Client: The target is a thioredoxin-like fold domain-containing protein: MKEAYIEVFSSPGCVGCPTVKKMLKELSEDIDGDITVEEVDITEDPTRAAEYGIMSVPAVVVNGIFKLAGVPSKQELKASIMEELEE

The starting minibinder is: SEEIKEIAVAIIEIFIEFNMKAPSMSEDELKREFRDSLLELLEKAEREVSSEAAREFARKNRDFIRENLPEDAKISFQEMMAAIEEHVREQLN

Computed backbone of the complex, before any changes:
């Protein structure tokens, strides 16, 4: 399956969030597949963060599966996305 | 359960608060106040929740903090936050 719905969890003032969002934009252009990215502000929707056990930002969920927290390498982020696309 | 979700949301709000305060506080102040805020929340939750599952959730996380993250622990504030987040996430799964 070549679809990935990505939730990137952020907050105002998150230092690492712009870096992760930029990586996701670049990867969405490079990966062969249908990639959708939604930003989720944990200060506005802490319940949604709690459902994934996300307490800090940035954090990335792909197709409803928590993949990583903090700022990964671009290669780590790509691998997380590709793992869910092949399922 | 709903009570466990409410506790988790309250924990998230403390994380958000202390991340915002971090640039204006010393490392020792951050660790002490963050730890104390979480313990106060969890101790209150343990007394007030109606379900045994939620009480156990609060107790396990309180005990983790008390036993593994004492006030004088030689770890950074960021390491303290990460350890607590990981433990809480394990209890939510």
């Amino acid at each position: 399956m070549k679809e990935a719905y990505i939730e990137v969890f952020s907050s105002p003032g998150c230092v690492g969030c712009p870096t992760v969002k930029k990586m996701l934009k670049e990867l969405s252009e490079d990966i062969d597949g249908d990639i959708t990215v939604e930003e989720v502000d944990i200060t506005e929707d802490p319940t949604r963060a709690a459902e994934y056990g996300i307490m800090s930002v940035p954090a990335v969920v792909v197709n409803g599966i928590f993949k990583l927290a903090g700022v990964p390498s671009k290669q780590e982020l790509k691998a997380s996305i590709m793992e869910e696309l092949e399922e | 359960s709903e009570e466990i979700k409410e506790i988790a949301v309250a924990i998230i709000e403390i994380f958000i608060e202390f991340n915002m305060k971090a640039p204006s506080m010393s490392e020792d102040e951050l660790k002490r106040e963050f730890r104390d805020s979480l313990l106060e929340l969890l101790e209150k939750a343990e007394r007030e929740v109606s379900s045994e599952a939620a009480r156990e959730f609060a107790r396990k996380n309180r005990d983790f903090i008390r036993e593994n993250l004492p006030e004088d622990a030689k770890i950074s504030f960021q390491e303290m936050m990460a350890a607590i987040e990981e433990h809480v996430r394990e209890q939510l799964n």

Consultant: None of these binders has been made or assayed, so structures and outcomes alike are predictions.

Client: The first step is Val88→Glu, in the binder's fourth helix, where valine rests against the target's Met55. What happens?

Consultant: The substitution is predicted to destabilize the complex, and no reliable binding arrangement emerges. A charge probably sits poorly against nonpolar methionine. The starting design remains the baseline, the best so far, on which each step builds.

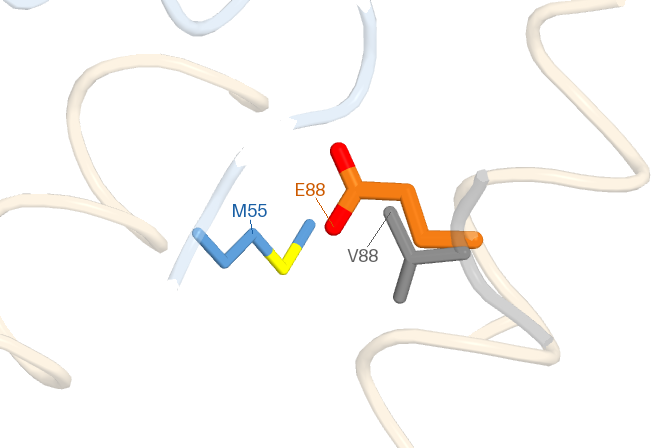
Binder Val88→Glu beside target Met55, with the old side chain gray, the new one orange and the target blue. In every panel, a dashed line is a polar contact in that particular model; a bond that most other predictions lack is treated as absent in the text.

Client: What about Val88→Ile, at that same contact?

Consultant: Predicted binding is essentially unchanged, so valine stays. Isoleucine also leans on the target's Met55, suggesting that either branched hydrocarbon serves.

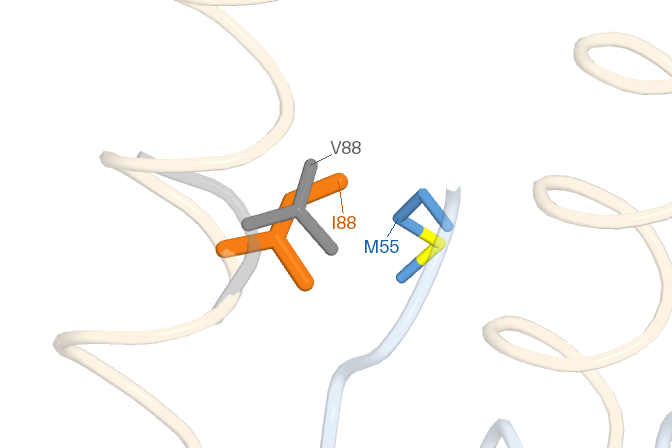
Binder Val88→Ile beside target Met55.

Client: In the binder's first helix, Ala8 only grazes the target's Ala50 and Met55. How does Ala8→Val fare?

Consultant: It is predicted to bind better and becomes the baseline. Valine settles against the target's Ala50, probably filling space that alanine leaves open. Elsewhere, binder Arg89 stops packing against target Gly53.

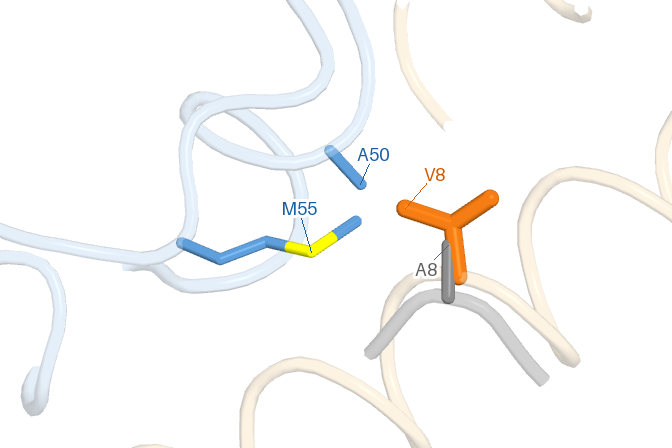
Binder Ala8→Val with target Ala50 and Met55.

Client: Binder Arg89, in the fourth helix, now hydrogen-bonds to the target's backbone at Tyr52 and Gly53 and lies against its Phe66. What does Arg89→Val do?

Consultant: It is computed to be strongly unfavorable, so arginine stays. The binder has no dependable placement, plausibly because valine's side chain is short and cannot donate hydrogen bonds.

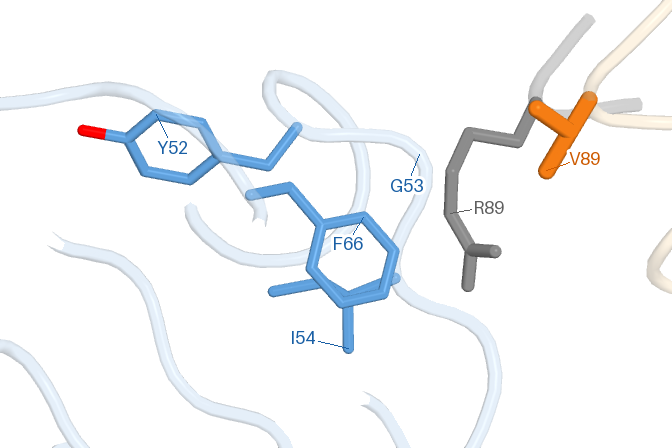
Binder Arg89→Val with target Tyr52, Gly53, Ile54 and Phe66.

Client: Val9, in the binder's first helix, sits against the target's Pro46. And Val9→Asn?

Consultant: That variant is expected to be a much weaker binder and is dropped. Its contacts are uncertain, but a polar amide is probably a poor partner for proline's hydrocarbon ring.

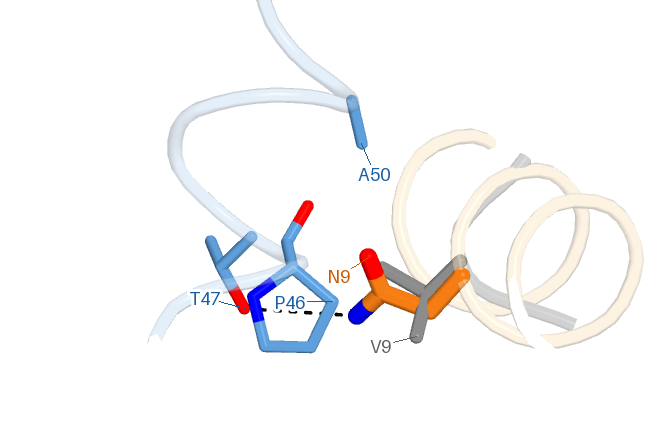
Binder Val9→Asn with target Pro46, Thr47 and Ala50.

Client: How does Val9→Trp do against that proline?

Consultant: It is predicted to bind far worse than the baseline, with no trustworthy bound structure. Tryptophan is largely nonpolar but bulky, so size seems to matter here too.

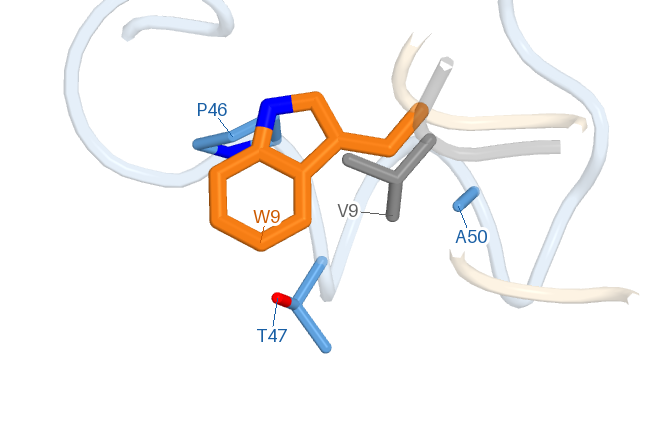
Binder Val9→Trp with target Pro46, Thr47 and Ala50.

Client: Binder Glu85, in the fourth helix, meets a target loop. It touches Met55 and hydrogen-bonds to the backbone of Met55 and Ser56, and to the serine's side chain. What about Glu85→Leu?

Consultant: This is predicted to destabilize the complex severely, and glutamate stays. The docking becomes uncertain, presumably because leucine's side chain can form none of those hydrogen bonds.

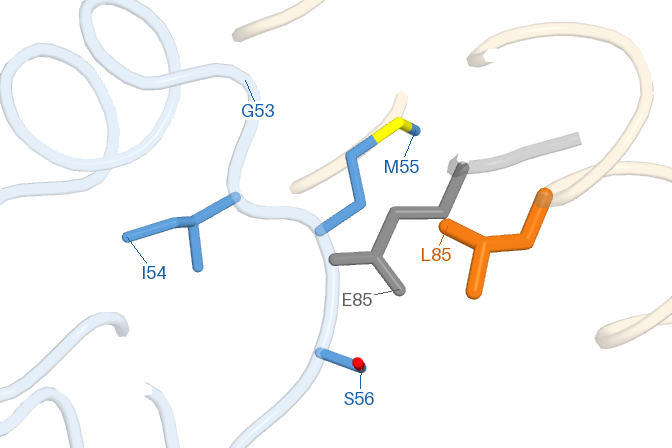
Binder Glu85→Leu with target Gly53, Ile54, Met55 and Ser56.

Client: Ile16, in the binder's first helix, covers the target's loop residues Ile42 and Thr43. What comes of Ile16→Leu?

Consultant: The computed effect is about neutral, and the baseline keeps isoleucine. Leucine covers the same residues, so this patch appears to tolerate either branching pattern.

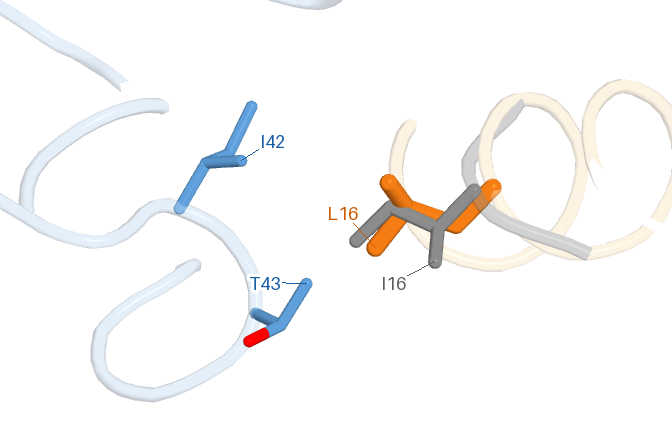
Binder Ile16→Leu with target Ile42 and Thr43.

Client: Back at the binder arginine that meets the target's Tyr52, Gly53 and Phe66, what about Arg89→Lys?

Consultant: Much weaker binding is expected, so it is set aside. No convincing placement emerges even though lysine keeps the positive charge. The site probably depends on arginine's flat guanidinium group, which can donate hydrogen bonds in several directions.

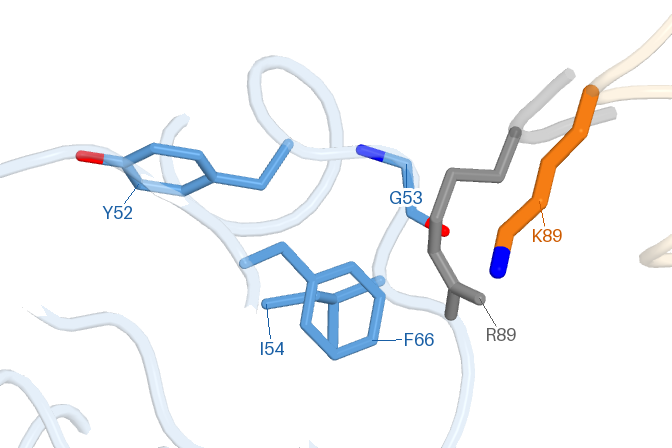
Binder Arg89→Lys with target Tyr52, Gly53, Ile54 and Phe66.

Client: And Arg89→Trp, at those same contacts?

Consultant: It too is computed to be highly unfavorable against the baseline, leaving the bound geometry unresolved. An aromatic ring might suit the target's Phe66, but it probably cannot reproduce arginine's bonds to the backbone.

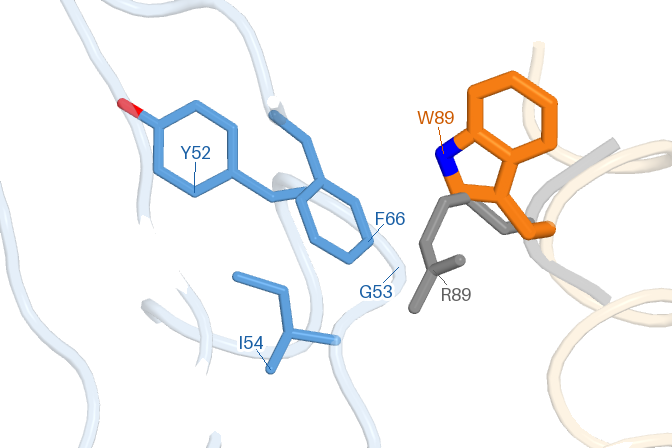
Binder Arg89→Trp with target Tyr52, Gly53, Ile54 and Phe66.

Client: What does Glu85→Ser do, where the binder's glutamate bonds to the target's Met55 and Ser56?

Consultant: The variant is predicted to bind worse and is not kept. Serine still touches the target's Met55, but the hydrogen bonds are gone. Although polar, it is likely too short to bond with the loop.

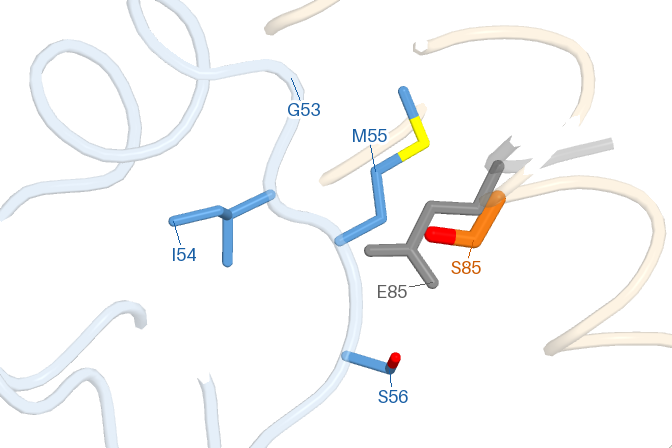
Binder Glu85→Ser with target Gly53, Ile54, Met55 and Ser56.

Client: How about Val9→Ser, replacing the binder valine that rests on the target's Pro46?

Consultant: A far weaker binder is expected, and valine stays. The new contacts cannot be assigned with confidence. Taken with asparagine and tryptophan, serine suggests that this position needs a side chain both compact and nonpolar.

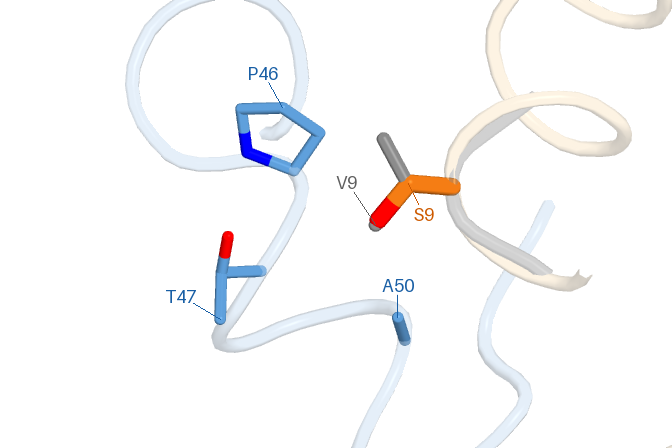
Binder Val9→Ser with target Pro46, Thr47 and Ala50.

Client: Ile11, in the binder's first helix, contacts the target's Met55. What happens with Ile11→Gln?

Consultant: It is predicted to stabilize the complex and joins Val8 in the baseline. Glutamine touches the same methionine and shows no new hydrogen bond to the target, so the contacts do not explain the gain.

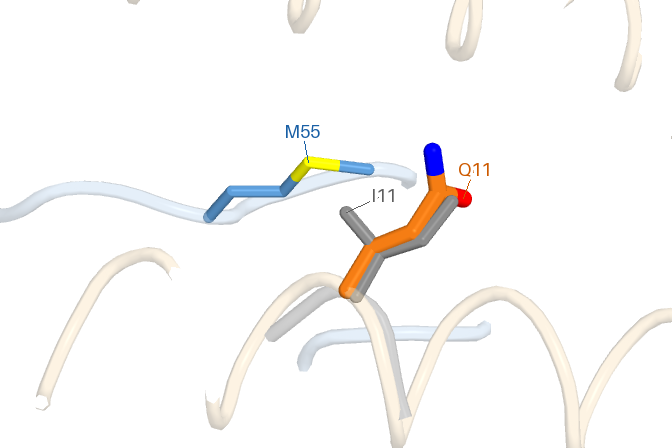
Binder Ile11→Gln beside target Met55.

Client: Binder Glu85 still bonds to the target's Met55 and Ser56. What about Glu85→Gln?

Consultant: This step is computed to be unfavorable, so glutamate remains. Glutamine makes the same contacts, hydrogen bonds included, but binder Arg89 loses its backbone bond to target Gly53 and merely rests against it. Glutamate's charge may strengthen its own bonds or help position that arginine, a helical turn away. Leucine and serine also lack that charge.

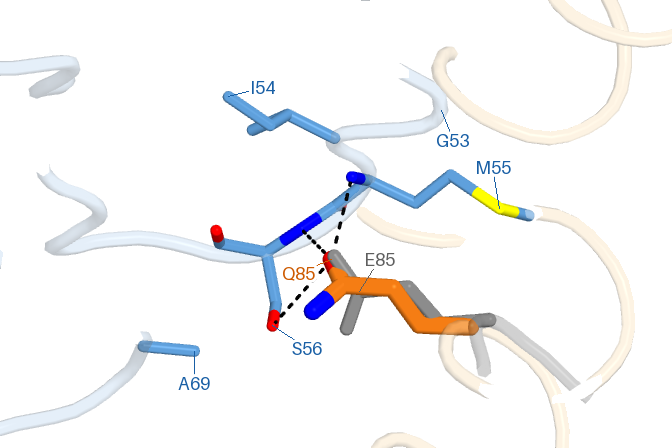
Binder Glu85→Gln with target Gly53, Ile54, Met55, Ser56 and Ala69.

Client: Lys5, early in the binder's first helix, makes only glancing contact with the target's Ala50 and Glu51. How does Lys5→Leu fare?

Consultant: The result is expected to be a stronger binder and becomes the baseline. Leucine lies against both residues of that target helix. Nonpolar packing there seems worth more than lysine's possible attraction to the glutamate.

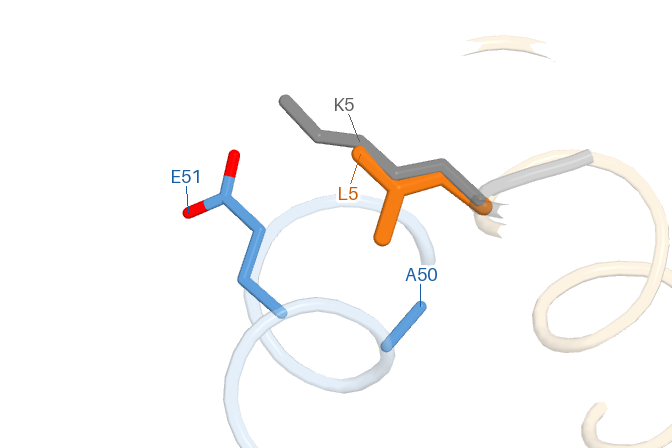
Binder Lys5→Leu with target Ala50 and Glu51.

Client: Binder Val8 sits on the target's Ala50. What does Val8→Met do?

Consultant: It is predicted to bind worse, so valine is retained. Methionine keeps that contact and also reaches the target's Gly53 and Met55, so touching more residues is no guarantee of a gain. A long, flexible chain may crowd the site or be costly to hold still, whereas alanine may underfill it.

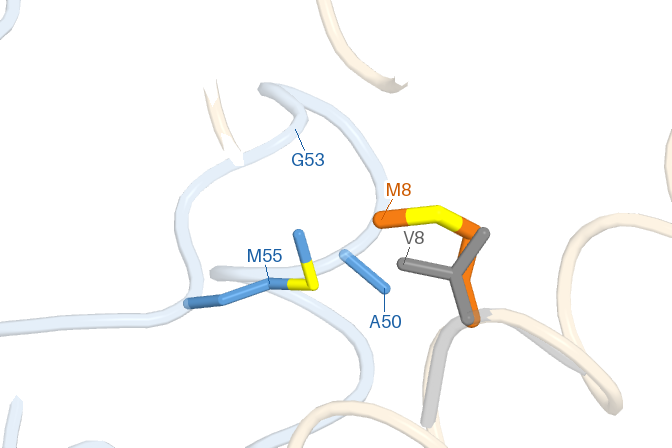
Binder Val8→Met with target Ala50, Gly53 and Met55.

Client: Which design ranks best overall?

Consultant: The one carrying Lys5→Leu/Ala8→Val/Ile11→Gln, which is predicted to bind far better than the start and has a confidently modelled interface. Its sequence is: SEEILEIVVAQIEIFIEFNMKAPSMSEDELKREFRDSLLELLEKAEREVSSEAAREFARKNRDFIRENLPEDAKISFQEMMAAIEEHVREQLN

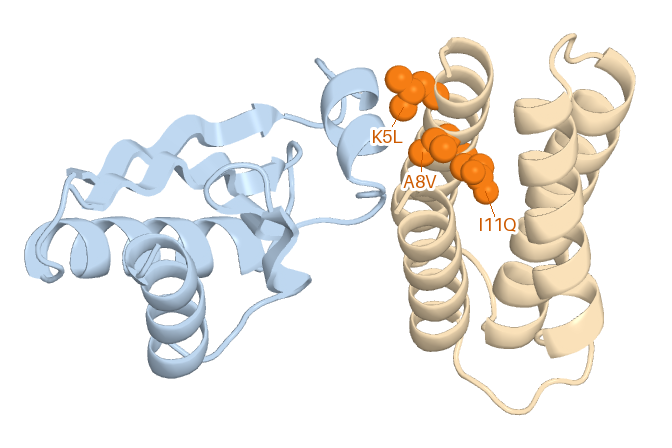
The whole final complex, with the target pale blue, the binder pale orange and the side chains from Lys5→Leu/Ala8→Val/Ile11→Gln as orange spheres.

Client: So what does this target want from a binder?

Consultant: The predictions favor moderately sized nonpolar side chains along the binder's first helix: Leu5 on the target's Ala50 and Glu51, Val8 on its Ala50, Val9 on its Pro46 and Thr47, and isoleucine or leucine at position 16 on its Ile42 and Thr43.

The target's Met55 is surrounded by binder Gln11, Ile12, Phe15, Glu85 and Val88. Glutamine is favored over isoleucine at position 11, while position 88 accepts valine or isoleucine. Binder Ile12 also spans the target's Pro46, Ala49 and Ala50, but neither it nor Phe15 is varied, so their importance is inferred from contacts alone.

On the binder's fourth helix, the predictions favor specific hydrogen-bonding partners: Glu85 for the target's Met55 and Ser56, and Arg89 for its Gly53 backbone, alongside its Phe66. They argue against replacing either, even with close relatives such as glutamine and lysine. They also disfavor a negative charge at binder position 88, polar or very bulky residues at position 9, and a long methionine at position 8.